Swaps in a minibinder against a DUF4417 protein

The target is the DUF4417 domain-containing protein from Sharpea azabuensis.

Target sequence: MFFMPDYSIFGDIQNYENHHRMGRAREVALWLTMENDSIVIPNIAAGSIRDLDYIFDGYEKVKVAGISTKSKLPKREDRELLQATIDEALIRMPALETFVVYDISADNRDADILFSGARENGIKVVIPDNSMKIRNRILKVRRETALVVV

Starting binder: LPPGSTIEIEETLTYDPERDLYHLVYFMEYRSAEGRTLRATLLMVVPEDELDDAYDQAFAILQYMVEEFEASQ

Every structure and binding outcome here comes from computation, and none was measured.

The first step swaps the binder's alanine 40 to isoleucine, leucine 42 to methionine and glutamine 57 to glycine. The old residues meet target Ser38, Ile41 and Tyr102, respectively. Is predicted affinity better than that of the parent, the best design so far? No, it is poorer, and the starting design stays. The new isoleucine reaches target Ile41, but Met42 and Gly57 only graze their partners, and hydrogen bonds to target Thr33 and Asn43 disappear. Glycine may also weaken the binder's helix.

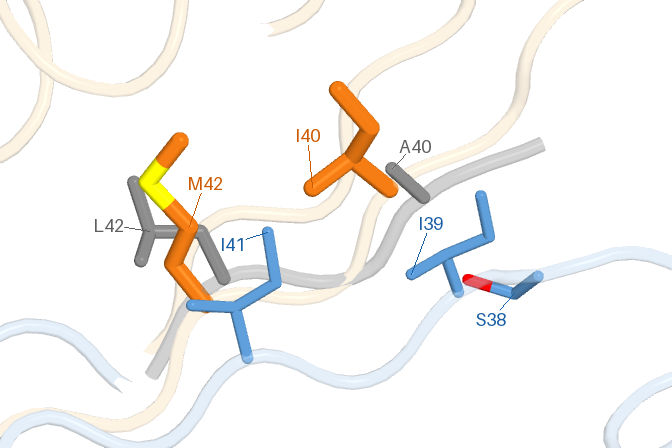
Alanine 40 to isoleucine and leucine 42 to methionine near target Ser38, Ile39 and Ile41, with old side chains gray, new ones orange and target residues blue. These views use one predicted model apiece and draw its polar contacts as dashes; the text counts only contacts that most of the models share.

Binder Arg19, in a loop, rests against target Met22. Would you expect swapping arginine 19 to leucine to loosen the hold? No, the modelled hold is about unchanged, and the parent stays. Leu19 finds no lasting partner, so the original contact probably contributes little.

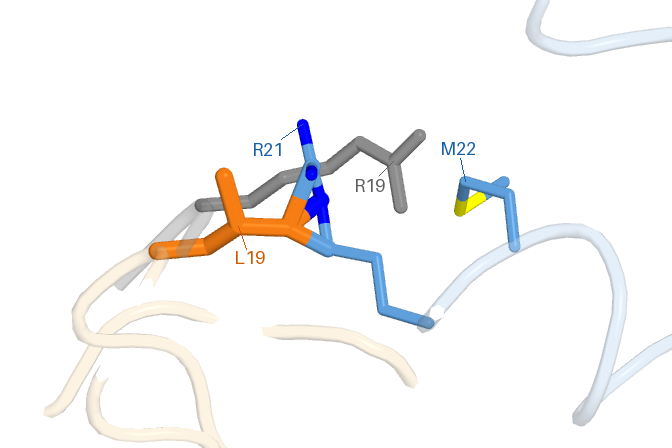
Arginine 19 to leucine, with target Arg21 and Met22.

Binder Val45, on the third strand, hydrogen-bonds through its backbone to target Asn43. Is complex formation favoured or disfavoured by swapping valine 45 to glutamine? It is predicted to be favoured, and this becomes the parent. Gln45 merely brushes target Arg26, so the benefit seems indirect. As the binder resettles, its Leu43 moves from target Arg26 to Val40, its Gln57 hydrogen-bonds to target Asn43, and its Arg19 leaves target Met22.

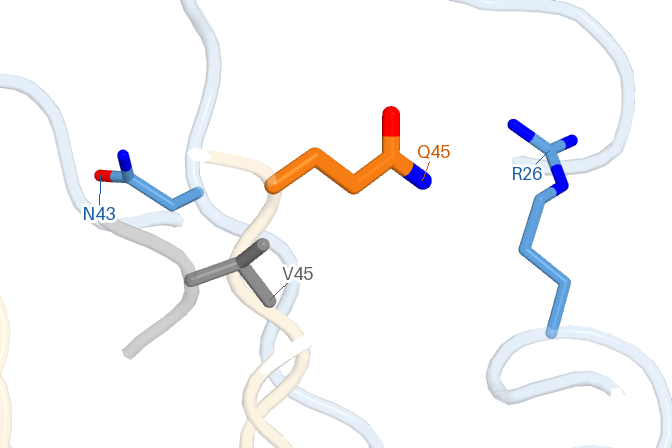
Valine 45 to glutamine, with target Arg26 and Asn43.

Binder Thr41 hydrogen-bonds to target Ser38 and pairs backbones with target Ile39 and Ile41. In the helix, Met65 lies against those same isoleucines, while Phe59 has no steady partner. Does swapping threonine 41 to valine, phenylalanine 59 to arginine and methionine 65 to glutamine improve affinity? No, predicted affinity is about equal, and the parent stays. Val41 keeps the pairing and touches target Ala29, Gln65 meets target Ile41 and Val64, and Arg59 stays clear. New hydrogen bonds to target Tyr102 and Lys124 may offset those lost at Ser38.

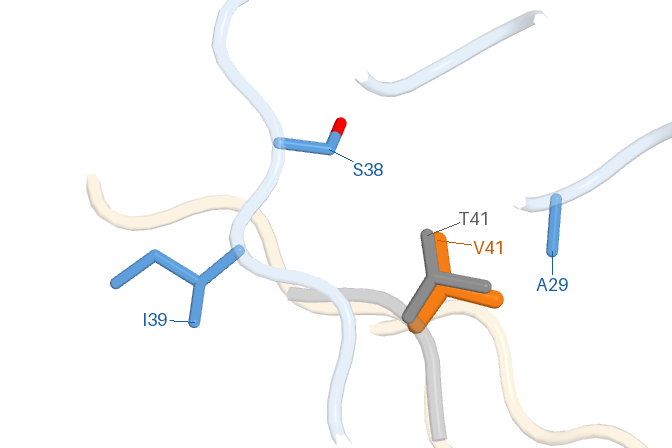
Threonine 41 to valine, with target Ala29, Ser38 and Ile39.

Binder Glu10 makes no steady contact, whereas Leu43 sits on target Val40 and pairs backbones with target Ile41 and Asn43. Would swapping glutamate 10 to tyrosine and leucine 43 to aspartate loosen the hold? Yes, the modelled hold loosens, and both swaps are dropped. Tyr10 reaches target Glu27, and Asp43 keeps the pairing but loses the Val40 contact. A charge beside this nonpolar surface is a plausible cost, though it is not tested alone.

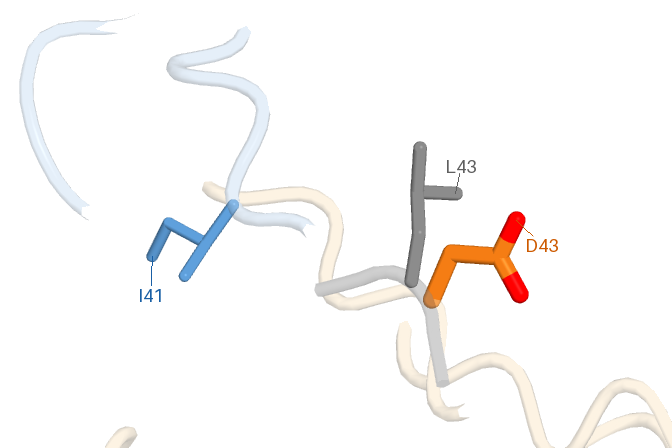
Leucine 43 to aspartate beside target Ile41, with the old binder laid onto the new pose.

On the binder's third strand, the Ala40 backbone bonds to target Ser38, and Met44 leans on target Asn43. Is complex formation favoured or disfavoured by swapping alanine 40 to valine and methionine 44 to aspartate? The prediction favours it, and both swaps carry forward. Val40 packs against target Ile41, Asp44 hydrogen-bonds to target Asn43, and binder Tyr64 gains a bond to target Lys124. Valine suits a strand and aspartate can accept a bond from an amide, so either could help.

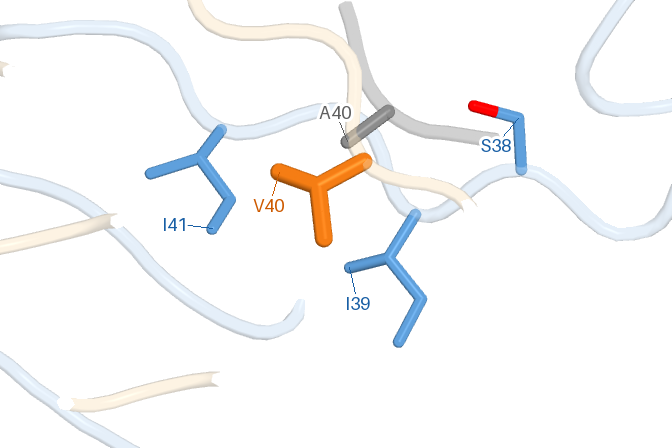
Alanine 40 to valine, with target Ser38, Ile39 and Ile41.

Binder Asp53 forms a salt bridge with target Lys70, while Glu29 has no lasting contact. Does swapping glutamate 29 to aspartate and aspartate 53 to glutamate improve affinity? No, computed affinity is much the same, and the parent stays. Asp29 remains unengaged and Glu53 keeps the bridge, probably because the flexible lysine accommodates either length of acid.

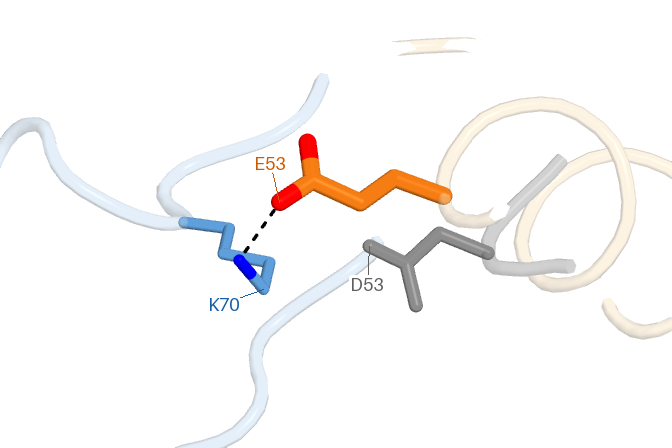
Aspartate 53 to glutamate, with target Lys70.

Binder Glu29 sits on the second strand without a steady target partner. Would swapping glutamate 29 to valine loosen the hold? Yes, the predicted hold is far looser, and the swap is discarded. No reliable bound arrangement emerges, and the parent's contacts do not explain why.

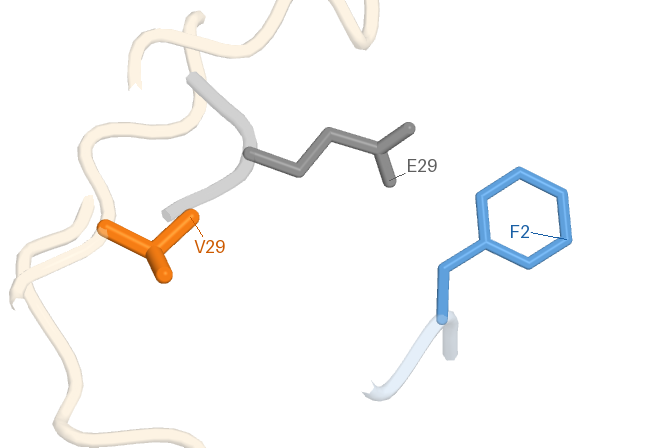
Glutamate 29 to valine near target Phe2, with the variant laid onto the parent's pose.

Binder Thr41 bonds to target Ser38, touches target Val40 and pairs with the target's strand. Is complex formation favoured or disfavoured by swapping threonine 41 to isoleucine? Neither, by prediction, so the parent stays. Ile41 keeps the pairing and lies against target Ser38 and Val40, while binder Arg39 loses its bond to Ser38. Extra packing may compensate for the lost hydrogen bonding.

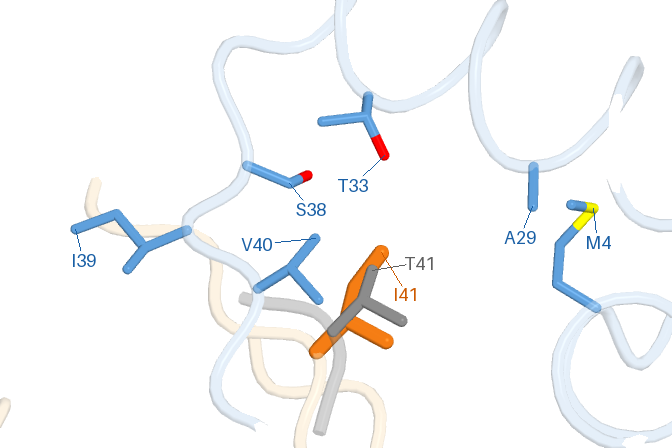
Threonine 41 to isoleucine, with target Ala29, Thr33, Ser38 and Val40.

Binder Arg39 meets target Ser38 and pairs with target Ile39. Binder Asp44 and Gln57 both bond to target Asn43, and Gln57 also touches target Tyr102. Does swapping arginine 39 to histidine, aspartate 44 to methionine and glutamine 57 to methionine improve affinity? No, predicted affinity is about equal, and the parent stays. His39 preserves the arginine's contacts. Both methionines give up the bonds to Asn43, but Met57 spreads across target Gly66, Ile67, Ser68 and Tyr102, and binder Gln45 bonds to Asn43 through its backbone, which may balance the loss.

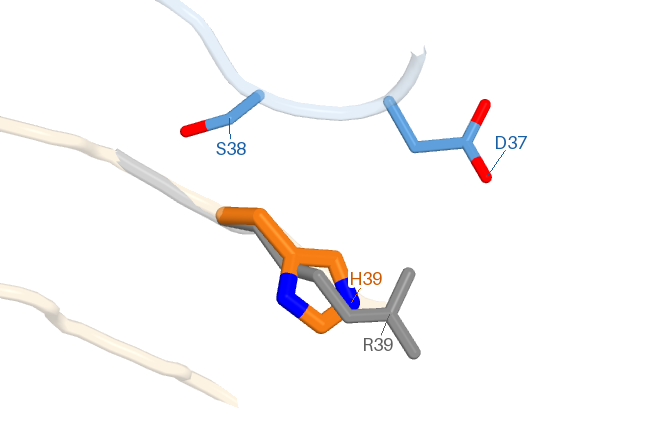
Arginine 39 to histidine beside target Asp37 and Ser38, with the old binder laid onto the new pose.

Binder Pro17 lies in a loop with no steady contact, and Thr41 pairs with the target's strand, meeting its Ser38 and Val40. Would swapping proline 17 to leucine and threonine 41 to tyrosine loosen the hold? No, the modelled hold is similar, and the parent stays. Leu17 remains free, and Tyr41 behaves much as isoleucine does. The backbone pairing survives, suggesting that it matters more here than side-chain size.

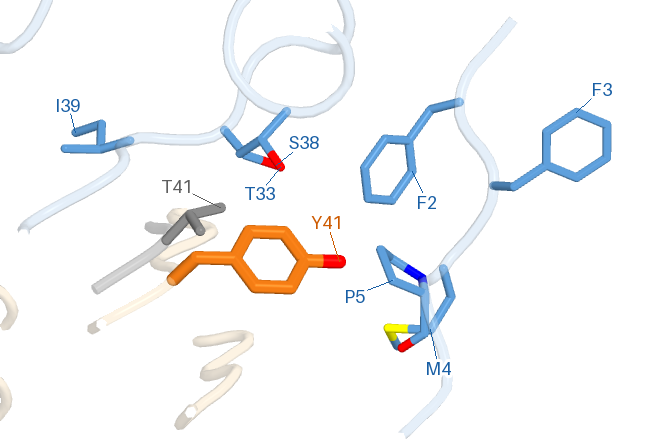
Threonine 41 to tyrosine, with target Phe2, Met4, Thr33 and Ser38.

Binder Arg39 and Leu43 pair with the target's strand and touch its Ser38 and Val40, respectively, while Met65 covers target Ile39 and Ile41. Is complex formation favoured or disfavoured by swapping arginine 39 to glutamine, leucine 43 to alanine and methionine 65 to arginine? It is strongly disfavoured in the prediction, and the parent stays. The binder finds no dependable placement. Shrinking the leucine and putting a charge against the isoleucines could both hurt, but the swaps cannot be separated.

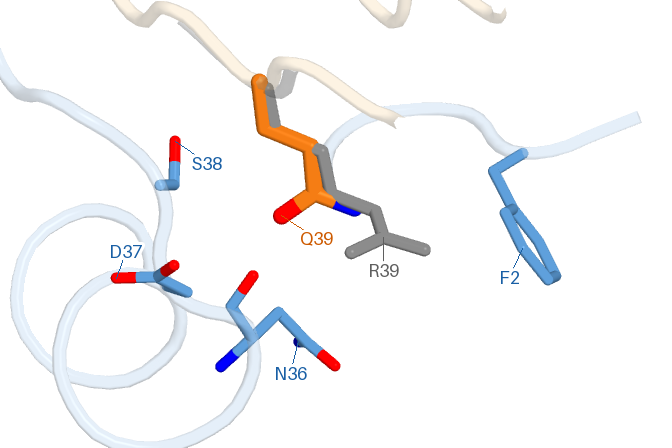
Arginine 39 to glutamine near target Asn36, Asp37 and Ser38, with the variant laid onto the parent's pose.

Binder Glu10 grazes target Phe3 and Met4, and Tyr15 has no steady partner. Binder Tyr64 covers target Thr98, Val100 and Val126 and bonds to Lys124. Does swapping glutamate 10 to methionine, tyrosine 15 to serine and tyrosine 64 to tryptophan improve affinity? No, computed affinity is about level, and the parent stays. Met10 and Ser15 make no lasting contact. Trp64 extends the packing to target Pro128 but lacks the Lys124 bond, perhaps an even trade.

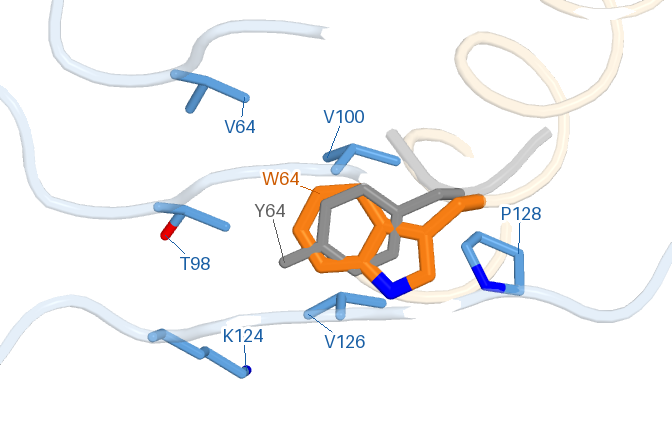
Tyrosine 64 to tryptophan, with target Thr98, Val100, Lys124, Val126 and Pro128.

Binder Glu10 only brushes target Phe3 and Met4, and Glu29 is unengaged. Would swapping glutamate 10 to aspartate and glutamate 29 to tyrosine loosen the hold? No, the predicted hold is about unchanged, and the parent stays. Asp10 touches target Ser8, and Tyr29 finds no partner. Position 29 evidently needs no negative charge, leaving the valine result unexplained.

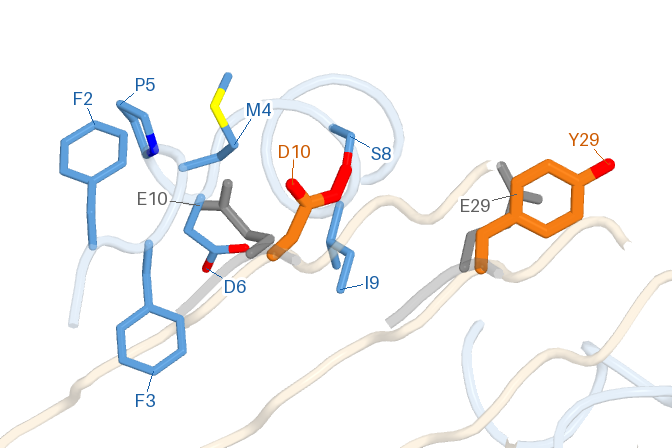
Glutamate 10 to aspartate and glutamate 29 to tyrosine, with target Phe2, Phe3, Met4 and Ser8.

Binder Tyr15 and Val25 lack steady target contacts, while Asp44 bonds to and rests on target Asn43. Is complex formation favoured or disfavoured by swapping tyrosine 15 to leucine, valine 25 to tyrosine and aspartate 44 to serine? It is predicted to be disfavoured, and the parent stays. Ser44 keeps the bond but loses the packing, and the other new residues stay clear of the target. The cost could lie at Asn43 or within the binder's own sheet.

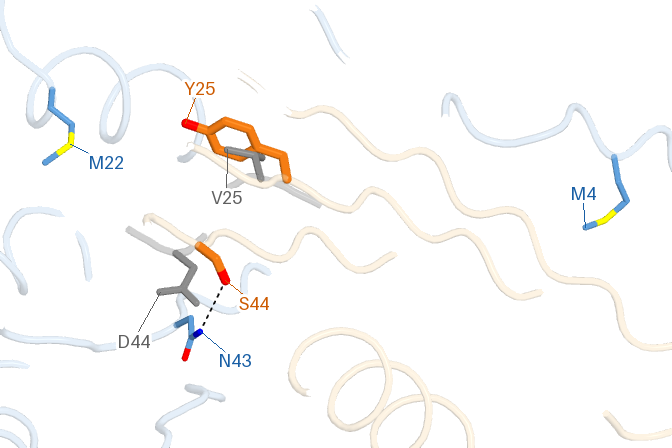
Aspartate 44 to serine and valine 25 to tyrosine, with target Met4, Met22 and Asn43.

Binder Asp16 has no lasting partner, Leu42 skims target Ile41, and Met65 packs against target Ile39 and Ile41. Does swapping aspartate 16 to asparagine, leucine 42 to phenylalanine and methionine 65 to leucine improve affinity? No, predicted affinity is about equal, and the parent stays. Asn16 remains free, Phe42 reaches target Asn43, and Leu65 retains only target Ile41. Small gains and losses in packing may cancel.

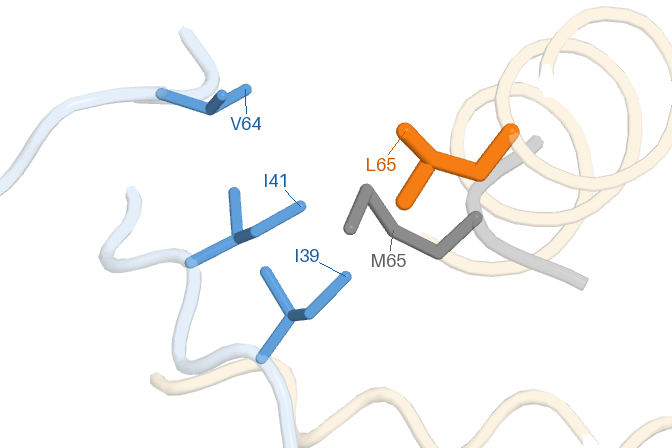
Methionine 65 to leucine, with target Ile39, Ile41 and Val64.

Binder Thr41 pairs with the target's strand and meets its Ser38 and Val40. In the helix, Asp56 touches target Tyr102, and Ala60 hardly reaches target Pro128. Would swapping threonine 41 to isoleucine, aspartate 56 to asparagine and alanine 60 to valine loosen the hold? No, the modelled hold tightens, and all three carry forward. Binder Ile41 repeats its earlier contacts, Asn56 stays on Tyr102, and Val60 packs against both Tyr102 and Pro128. The isoleucine alone makes little difference, so the gain may come from valine filling a gap, from removing a charge beside the ring, or from the combination.

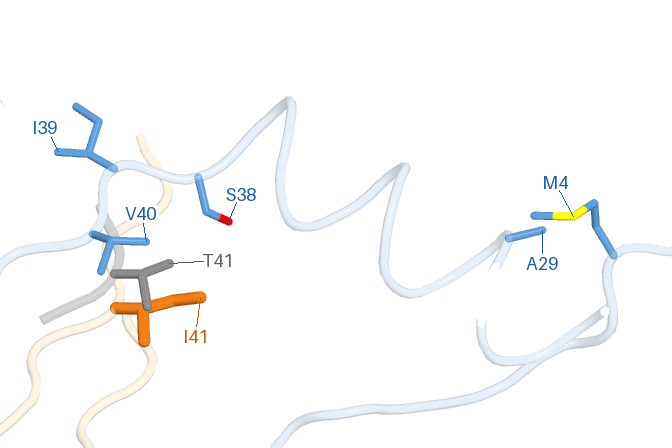
Threonine 41 to isoleucine, with target Ala29, Ser38, Ile39 and Val40.

Binder Thr12 has no steady contact, and Arg39 touches target Ser38 while pairing with target Ile39. Is complex formation favoured or disfavoured by swapping threonine 12 to tryptophan and arginine 39 to methionine? The prediction disfavours it heavily, and the parent stays. Trp12 lands on target Ile13, Gln14 and Glu17, and Met39 on target Ile39 and Ile41. Binder Leu38 and Val40 now pair with target Ile39, which binder Ile41 releases. The strand appears to slip out of register, and either swap could be responsible.

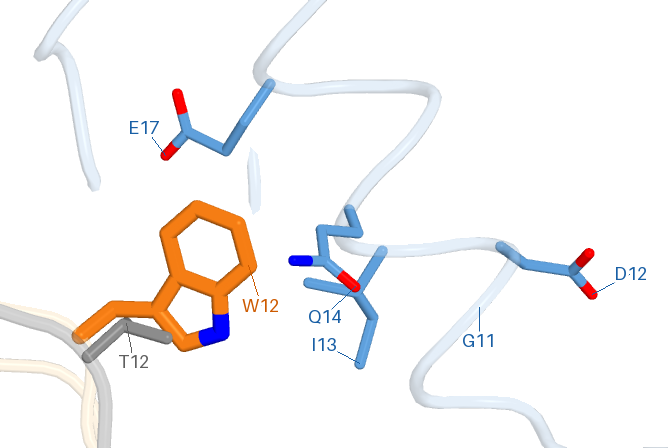
Threonine 12 to tryptophan, with target Ile13, Gln14 and Glu17.

Binder Leu42 grazes target Ile41 and Asn43, while Gln57 bonds to target Asn43 and rests on Tyr102. Does swapping leucine 42 to threonine and glutamine 57 to arginine improve affinity? No, predicted affinity is poorer, and the parent stays. Thr42 still only grazes, and Arg57 leaves Asn43 to lie on target Ser68 and Tyr102. Binder Asp44 and Tyr64 also lose their hydrogen bonds, which a new backbone bond from binder Leu43 to target Asn43 apparently cannot offset.

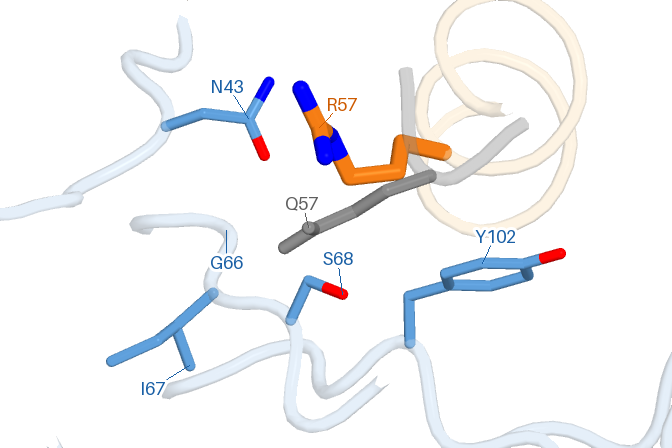
Glutamine 57 to arginine, with target Asn43, Ser68 and Tyr102.

The best design carries Val40, Ile41, Asp44, Gln45, Asn56 and Val60. It has a confidently modelled interface and is predicted to bind far better than the start.

Final binder: LPPGSTIEIEETLTYDPERDLYHLVYFMEYRSAEGRTLRVILLDQVPEDELDDAYNQAFVILQYMVEEFEASQ

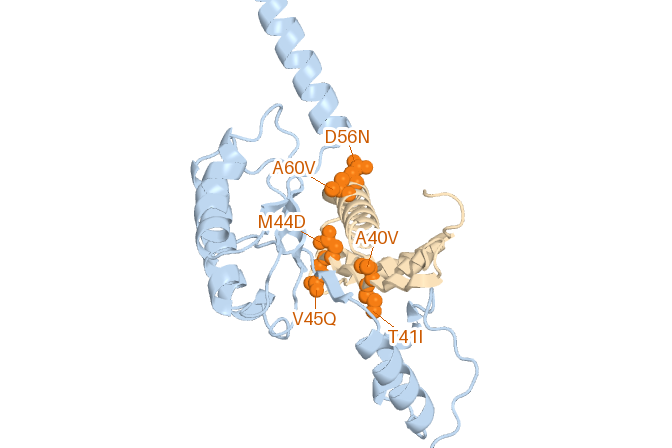
The final complex, with the target pale blue, the binder pale orange and side chains that differ from the start as orange spheres.

The predictions favour a binder whose strand pairs in register, through positions 39, 41 and 43, with target Ile39, Ile41 and Asn43. Position 39 accepts arginine or histidine, and 41 accepts threonine, valine, isoleucine or tyrosine. The best design places nonpolar Val40 against target Ile41 and Leu43 against target Val40. Its Asp44 and Gln57 bond to target Asn43, although methionines there fare similarly. Glutamine is preferred to valine at 45, apparently for indirect reasons.

Along the helix, the predictions favour nonpolar cover: Val60 on target Tyr102 and Pro128, Ile61 and Met65 on the patch around target Ile41, and an aromatic residue at 64 over target Val100 and Val126. Neutral Asn56 sits beside target Tyr102, while acids at 53 and 68 meet target Lys70 and Lys124. Positions 61 and 68 are never varied.

The clearest swap to avoid is valine at binder position 29. Aspartate or alanine at 43, glycine or arginine at 57, arginine at 65, and tryptophan at 12 with methionine at 39 also appear in designs predicted to be weaker, though none is tested alone.